User: The target is a cobalamin-binding protein from Eubacteriaceae.

Target sequence: MKQSIVRSIEGLYEDRTLELVRIAIRKGFKPIEIFKWLQIGMERVGKLYETSDYFIADLIFAGIIFQEVMELDELEAITKVTPKNKIGKLLLFSVFGDCHDIGKNIFGSFARTAGFEIIDLGTNVSLNEVMNALERIKPDIIGLSGMQQETVYEMRAIVCEMISRGIRDDYRIIIGGAVINDKTEQIVGADYATKDVTKGVEKCKTWMQEKTSQKNNSK

Starting minibinder: NEEEIELEVIIIFLQYRLIILQILLHYLNQELEEDPDDEEAKEIKKEIEEQYDKVDKQVDEAQEKLN

Predicted structure:
């Protein structure tokens, strides 16, 4: 089973990879074993690119295959956190003027695996839509995504409106996207800005741990 | 431009690798909570952490070139 999955990823065999992962799940292999094999396969694709045996199109196709594996209902079923084990509620969207969703979807997928309930508003979400969703959903964390410089201004507008309504301190705000840098966090008024999806999810987990430990105002 | 597009693709691919490595660390930590004496899991965890740090540095380098 291991060699078959690793080789199918390395060779970029889309349908074969999906079927082999389903077979592994039906045979009762644990998520840790399946992800170990995915890691080895993706590492080999990277090495083939480094040696010029693969090209940039091959990296794109590897990414498509990985996304499809992560979207398998069978894999989600064995990695899903039960409702009793939810660690927090995360409202996720791309801001008005932005239709890019790749980074948002990766973040959402990883956060679900970490135990968050994700409420994803999609892309091109307006200020008014955000405010209505906050009132209705009352999430623990707000995740904003943007890929263009103009979206930084829209993110700031959302934070400023929350301040104006006196609700800013009710939420933790994380922002992400390709244009994020050390200054972007301060410009927006977010609690954390990151280009690294995994660091972002770990930060969100830390915030929920802090919230559980601080039932009452300790400062 | 073509160089910026190539860097963006590389960054996305490396981010997929970081996601896989983080999922592995999550499950290894769960195994170690259930059996703290599992020396094989400890060794694998150390290897995955080293791989994560290497790939994370590659992402930082690619992102710096894009900036």
């Amino acid at each position: 089973m291991k060699q078959s999955i690793v080789r199918s990823i390395e060779g970029l065999y889309e349908d074969r990879t999906l079927e082999l992962v389903r077979i592994a799940i039906r045979k009762g292999f644990k998520p840790i074993e399946i992800f170990k094999w995915l890691q080895i396969g993706m590492e080999r694709v990277g090495k083939l690119y480094e040696t010029s045996d693969y090209f940039i199109a091959d990296l794109i196709f590897a990414g498509i295959i990985f996304q499809e594996v992560m979207e398998l209902d069978e894999l989600e079923a064995i990695t899903k956190v039960t409702p009793k084990n939810k660690i927090g509620k995360l409202l996720l969207f791309s801001v008005f003027g932005d239709c890019h969703d790749i980074g948002k979807n990766i973040f959402g997928s990883f956060a679900r695996t970490a135990g968050f309930e994700i409420i994803d508003l999609g892309t091109n979400v307006s200020l008014n839509e955000v405010m209505n969703a906050l009132e209705r959903i009352k999430p623990d964390i707000i995740g904003l995504s943007g890929m263009q410089q103009e979206t930084v201004y829209e993110m700031r507008a959302i934070v400023c409106e929350m301040i104006s309504r006196g609700i800013r301190d009710d939420y933790r705000i994380i922002i992400g996207g390709a244009v994020i840098n050390d200054k972007t966090e301060q410009i927006v008024g977010a609690d954390y800005a990151t280009k690294d999806v995994t660091k972002g999810v770990e930060k969100c987990k830390t915030w929920m741990q802090e919230k559980t430990s601080q039932k009452n105002n300790s400062k | 431009n073509e160089e910026e597009i190539e860097l963006e693709v590389i960054i996305i691919f490396l981010q997929y690798r970081l996601i896989i490595l983080q999922i592995l660390l999550h499950y290894l930590n769960q195994e170690l909570e259930e059996d703290p004496d599992d020396e094989e899991a400890k060794e694998i965890k150390k290897e995955i952490e080293e791989q994560y740090d290497k790939v994370d540095k590659q992402v930082d380098e690619a992102q710096e070139k894009l900036n």

Advisor: All structures and binding changes here come from computational predictions of the interface, not from measurements.

User: The first trial is Gln15Met/Gln22Ser/Tyr52Phe. In the binder, Gln15 has no steady contact, Gln22 rests on target Phe110, and Tyr52 grazes target Asp196. What happens to binding?

Advisor: Predicted binding decreases, so the starting design remains the incumbent. Met15 reaches target Ile106, Phe110 and Val197, while Ser22 stays on Phe110 and Phe52 brushes it. These contacts don't explain the loss.

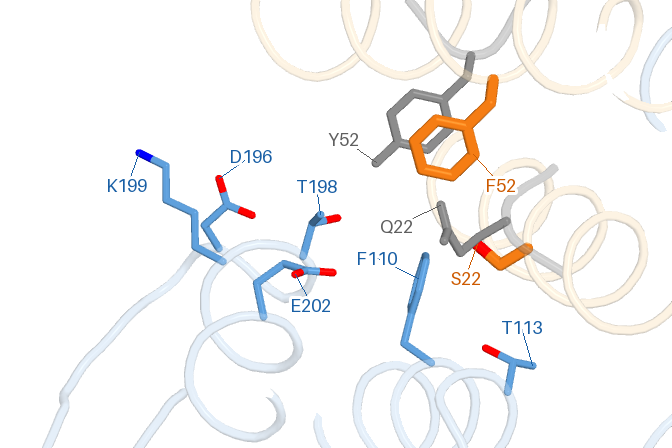
Gln22Ser and Tyr52Phe near target Phe110, Asp196 and Thr198, with old side chains gray, new ones orange and target residues blue. Throughout, dashed lines are the polar contacts of just the one model drawn; the text counts only contacts that most of the models share.

User: Binder His26 skims target Thr113, and Tyr27 lies against target Pro31, Ile32 and Phe35. In what direction, if any, would His26Phe/Tyr27Phe move binding?

Advisor: Neither way: modelled binding stays about level, and the incumbent stands. Phe26 settles against target Phe110 and Thr113, while Phe27 keeps the tyrosine's partners and adds target Thr79. The hydroxyl at 27 therefore seems dispensable.

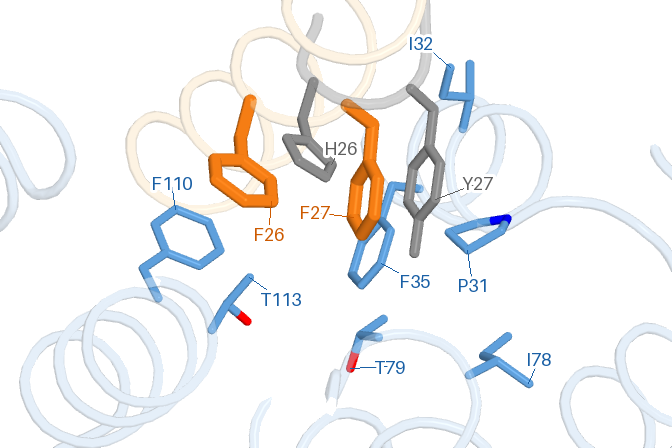
His26Phe and Tyr27Phe with target Pro31, Ile32, Phe35, Thr79, Phe110 and Thr113.

User: Binder Phe13 sits among target Met42, Val45, Gly46, Leu59 and Ala62. Tyr27 covers the target's Pro31 patch, and Glu31 just reaches target Ile32. Is Phe13Trp/Tyr27Trp/Glu31Leu a downgrade?

Advisor: Yes, a large predicted downgrade. The variant cannot be placed reliably on the target, so its contacts are unknown. Tryptophan may be too bulky for the pocket around position 13, though the other mutations could contribute.

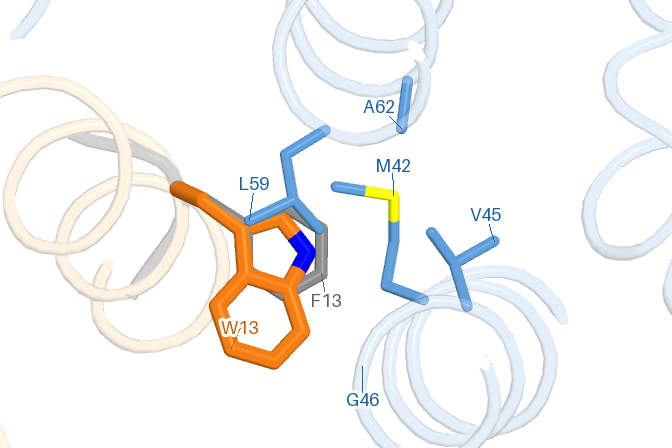
Phe13Trp laid onto the earlier design's pose, among target Met42, Val45, Gly46, Leu59 and Ala62.

User: Binder Val9 touches target Ile56 and Ile60, Leu21 meets target Gln39, and Gln22 meets target Phe110. Is the effect of Val9Leu/Leu21Met/Gln22Glu on affinity positive, negative or null?

Advisor: Strongly negative, as computed. All three keep their partners, and Glu22 adds a hydrogen bond to target Thr198, but binder Phe13 loses target Ala62. A larger residue at 9 may shift the helix, or the charge at 22 may be costly to bury.

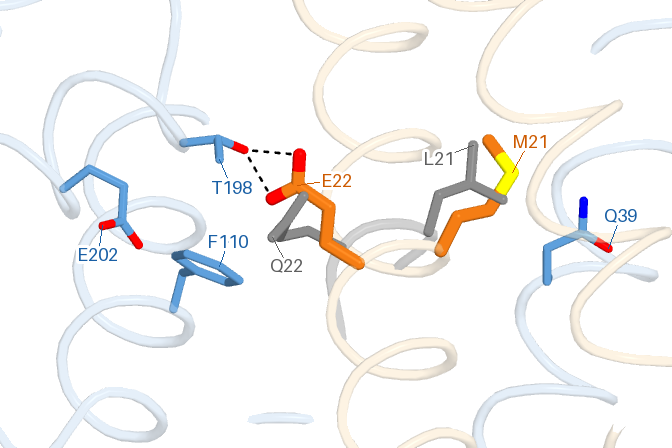
Leu21Met and Gln22Glu with target Gln39, Phe110, Thr198 and Glu202.

User: Binder Arg17 lies along target Met42 and Glu43, and Glu31 grazes target Ile32. Is Arg17Tyr/Glu31Leu worse at binding than the incumbent?

Advisor: No, it is predicted to be roughly equivalent, and is not kept. Tyr17 retains both partners and hydrogen-bonds to target Gln39, while Leu31 remains peripheral. Binder Gln51 loses its own bond to Gln39 and Ile20 loses target Phe35, perhaps cancelling the gain.

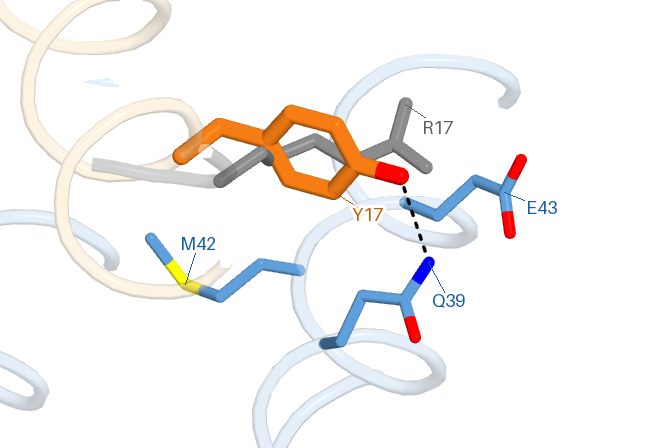
Arg17Tyr beside target Gln39, Met42 and Glu43.

User: Binder Ile10 contacts target Tyr49 and Ile56, and Ile23 contacts target Phe35 and Phe110. What happens with Ile10Tyr/Ile23Leu?

Advisor: Binding is expected to decrease. Tyr10 keeps target Tyr49, trades Ile56 for Leu59 and hydrogen-bonds to Glu50. Leu23 adds target Met70. Isoleucine's shape may fit one or both sites better, despite the added contacts.

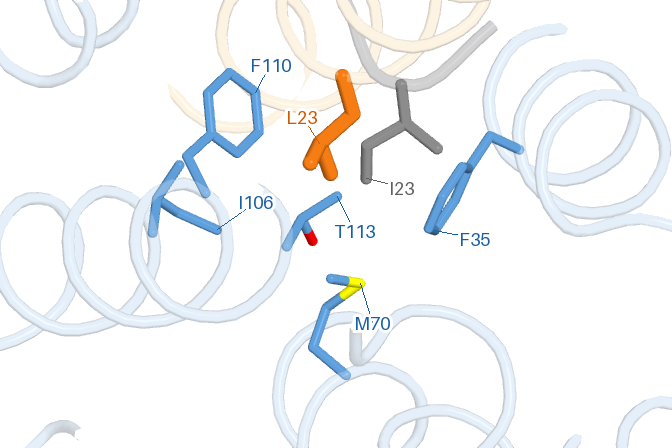
Ile23Leu among target Phe35, Met70, Ile106 and Phe110.

User: Binder Leu21 leans on target Gln39, and binder Gln51 hydrogen-bonds to it. Which way, if any, would Leu21Asn/Gln51Arg move binding?

Advisor: It essentially stays put in the prediction, so the incumbent holds. Both new residues hydrogen-bond to target Gln39, whose amide seems to accept a polar neighbour about as readily as leucine.

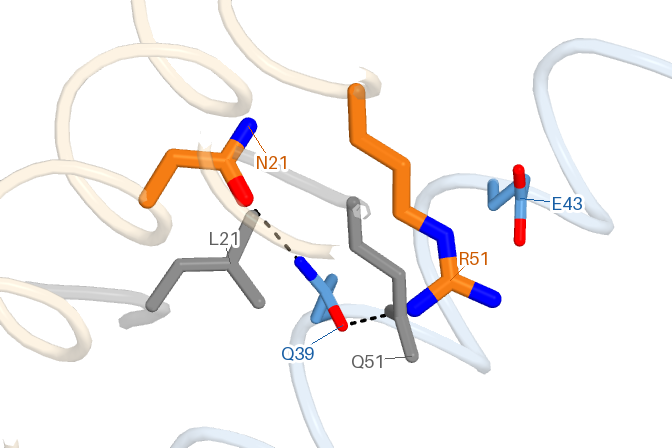
Leu21Asn and Gln51Arg near target Gln39 and Glu43.

User: Binder Gln15 lacks a steady partner, Leu24 touches target Ile32, Phe35, Lys36 and Gln39, and His26 brushes target Thr113. Should Gln15Met/Leu24Ile/His26Phe be considered a downgrade?

Advisor: No, a predicted upgrade, and it becomes the incumbent. Met15 nestles against target Met147, Gly177, Ala178 and Lys195. Ile24 keeps the leucine's partners except Gln39, and Phe26 covers target Phe110 and Thr113. Added nonpolar packing plausibly helps, but no single mutation earns the credit: Met15, lying elsewhere, appeared in a losing variant, and Phe26 in a neutral one.

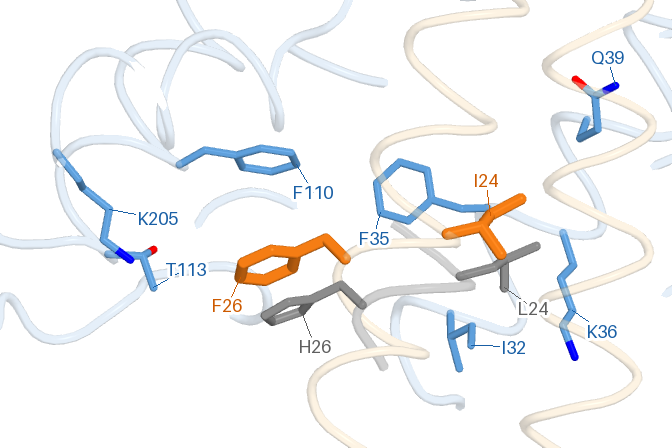
Leu24Ile and His26Phe with target Ile32, Phe35, Lys36, Gln39, Phe110 and Thr113.

User: Binder Ile23 now touches target Phe35 and Ile106, Tyr27 spans target Pro31, Ile32 and Phe35, and the terminal Asn67 grazes target Asn181. Is the effect of Ile23Val/Tyr27Thr/Asn67Gln positive, negative or null?

Advisor: Negative for computed affinity. Val23 keeps both partners and adds target Ile78, and Gln67 stays marginal. Thr27 reaches only target Ile32, so losing the ring's coverage is a likely cause.

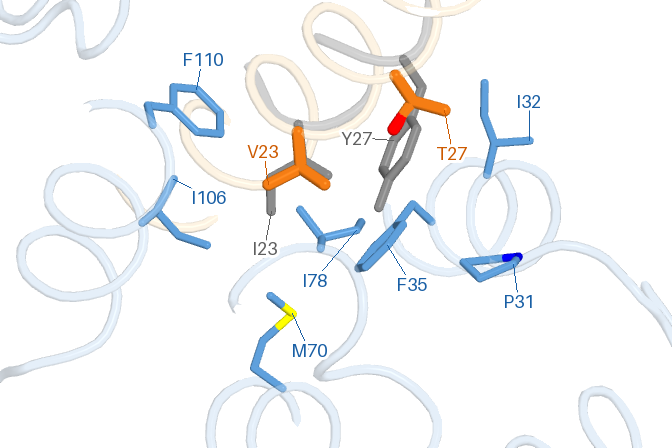
Ile23Val and Tyr27Thr with target Pro31, Ile32, Phe35, Ile78 and Ile106.

User: Binder Arg17 rests on target Met42 and Glu43. Gln22 now lies against target Asp196 and Val197, hydrogen-bonding to the latter's backbone. Is Arg17Trp/Gln22Ser worse than the incumbent?

Advisor: Yes, it is predicted to bind far worse. Ser22 forms hydrogen bonds with target Asp196 and Thr198, while Trp17 keeps target Glu43 but loses Met42. Suspicion falls on the bulky tryptophan, since tyrosine at 17 preserved both contacts in a neutral variant.

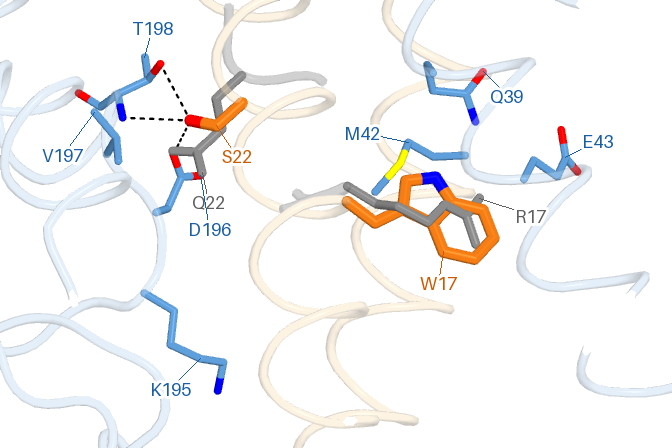
Arg17Trp and Gln22Ser with target Met42, Glu43, Asp196, Val197 and Thr198.

User: Binder Ile20 is surrounded by target Phe35, Leu38, Gln39, Met42 and Phe66, and Gln63 hydrogen-bonds to the backbone of target Ala178. What does Ile20Gln/Gln63Val do to binding?

Advisor: Modelled binding drops sharply. Gln20 loses target Phe35 and Leu38, and Val63 exchanges the hydrogen bond for contact with target Val179. A polar amide in that greasy pocket is probably costly, although the lost bond may matter too.

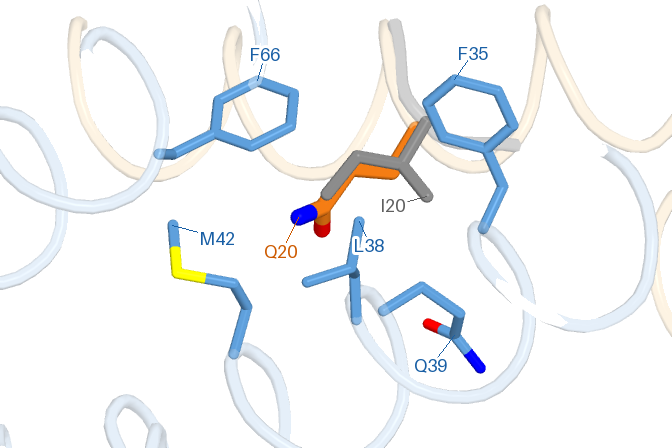
Ile20Gln among target Phe35, Leu38, Gln39, Met42 and Phe66.

User: Binder Val9 meets target Ile56 and Ile60, Tyr27 covers target Pro31, Ile32 and Phe35, and binder Leu28 shares Ile32. In what direction would Val9Tyr/Tyr27Ser/Leu28Ile move binding?

Advisor: Downward, by prediction. Tyr9 and Ile28 keep the same partners, but Ser27 gives up target Pro31 and Phe35. This echoes threonine at 27, again suggesting that the patch prefers a ring.

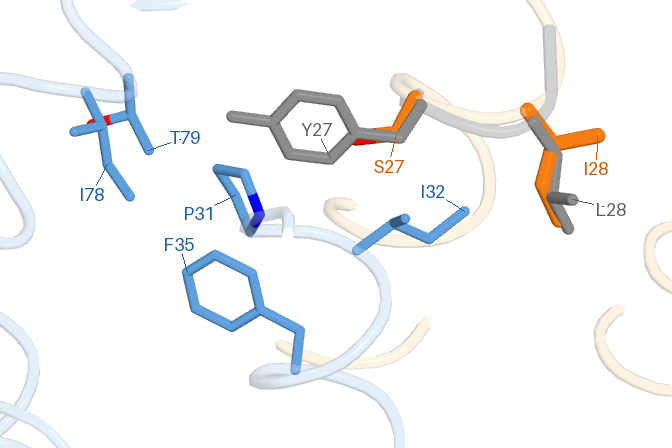
Tyr27Ser and Leu28Ile beside target Pro31, Ile32 and Phe35.

User: Binder Ile12 only skims target His100 and Met147, while Gln22 sits against target Asp196 and Val197. Would Ile12Glu/Gln22Ser count as a downgrade?

Advisor: No, it is a computed upgrade, and both mutations join the incumbent. Glu12 lightly contacts target Gln67, His100 and Met147. Ser22 hydrogen-bonds to target Asp196 and Thr198 and to the backbone of Val197 and Thr198. Binder Leu18 gains target Lys195, and Tyr52 bonds to the target backbone at Lys195 and Asp196. Serine's small size may let this loop approach, but it also appeared in two losing variants, so its value may depend on context, or Glu12 may be contributing.

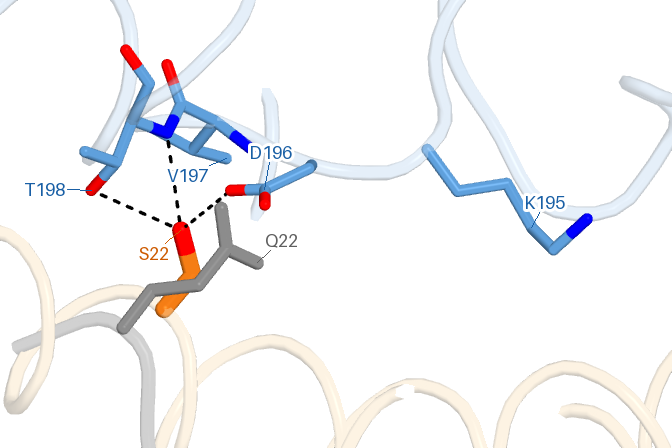
Gln22Ser beside target Lys195, Asp196, Val197 and Thr198.

User: Binder Met15 touches target Met147, Gly177, Ala178 and Lys195, while Glu31 and Asn67 graze target Ile32 and Gln149, respectively. Is the effect of Met15Leu/Glu31Arg/Asn67His positive, negative or null?

Advisor: The predicted effect is negative. Leu15 keeps only target Met147 and Ala178, and neither Arg31 nor His67 finds a steady partner. Binder Leu18 and Val59 lose target Lys195, although Arg17 gains a salt bridge with target Glu43. Branched leucine probably lacks methionine's flexible reach.

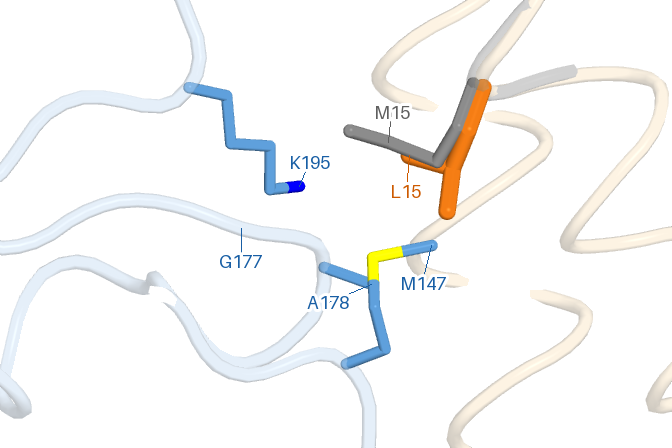
Met15Leu with target Met147, Gly177, Ala178 and Lys195.

User: Binder Ser22 hydrogen-bonds to the target's Asp196 loop, Asp56 forms a salt bridge with target Lys195, and Gln63 bonds to target Ala178. Is Ser22Leu/Asp56Arg/Gln63Met worse than the incumbent?

Advisor: Yes, its modelled binding is worse. Leu22 lies against target Phe110, Arg56 and Met63 make no lasting contact, and binder Met15 loses target Gly177 and Lys195. Removing these polar links likely loosens the hold on the loops, and arginine may repel the lysine.

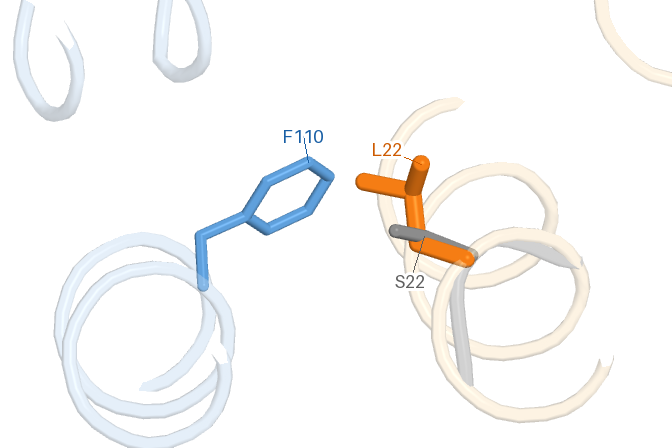
Ser22Leu beside target Phe110, with the old binder laid onto the new pose.

User: Which design comes out best, and what does this target want from a binder?

Advisor: The best predicted binder carries Ile12Glu/Gln15Met/Gln22Ser/Leu24Ile/His26Phe, and its interface is modelled with confidence.

Final sequence: NEEEIELEVIIEFLMYRLIILSIILFYLNQELEEDPDDEEAKEIKKEIEEQYDKVDKQVDEAQEKLN

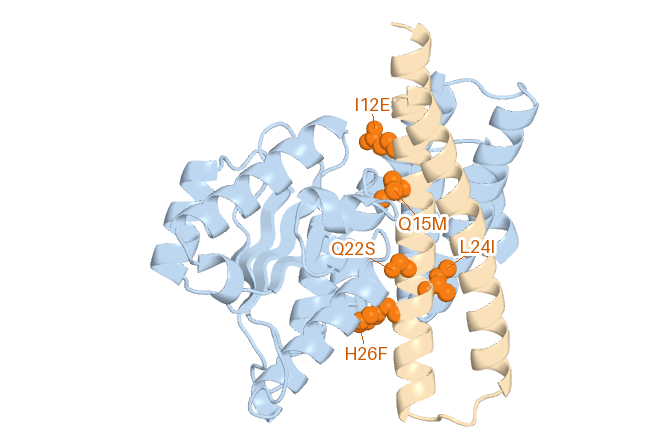
The final complex, with the target pale blue, the binder pale orange and side chains that differ from the start as orange spheres.

The predictions favor a nonpolar face on the binder's first helix: Val9 and Ile10 at one end, Phe13 and Ile20 in pockets flanking target Met42, Tyr16 on target Phe66, and Ile23 and Ile24 around target Phe35. They also favor phenylalanine at 26 against target Phe110, and tyrosine or phenylalanine at 27.

Against the target's loops, they favor a long, flexible Met15, a small hydrogen-bonding Ser22 accompanied by Glu12, and bonds to the target backbone from Tyr52 and Gln63. Binder Asp56 and Asp60 supply negative charge for target Lys195. Positions 21 and 51 appear more permissive.

They disfavor variants with tryptophan at 13 or 17, larger residues at 9, a polar residue at 20, short side chains at 27, or fewer polar links to the loops. Because every trial combines mutations, each preference remains an inference.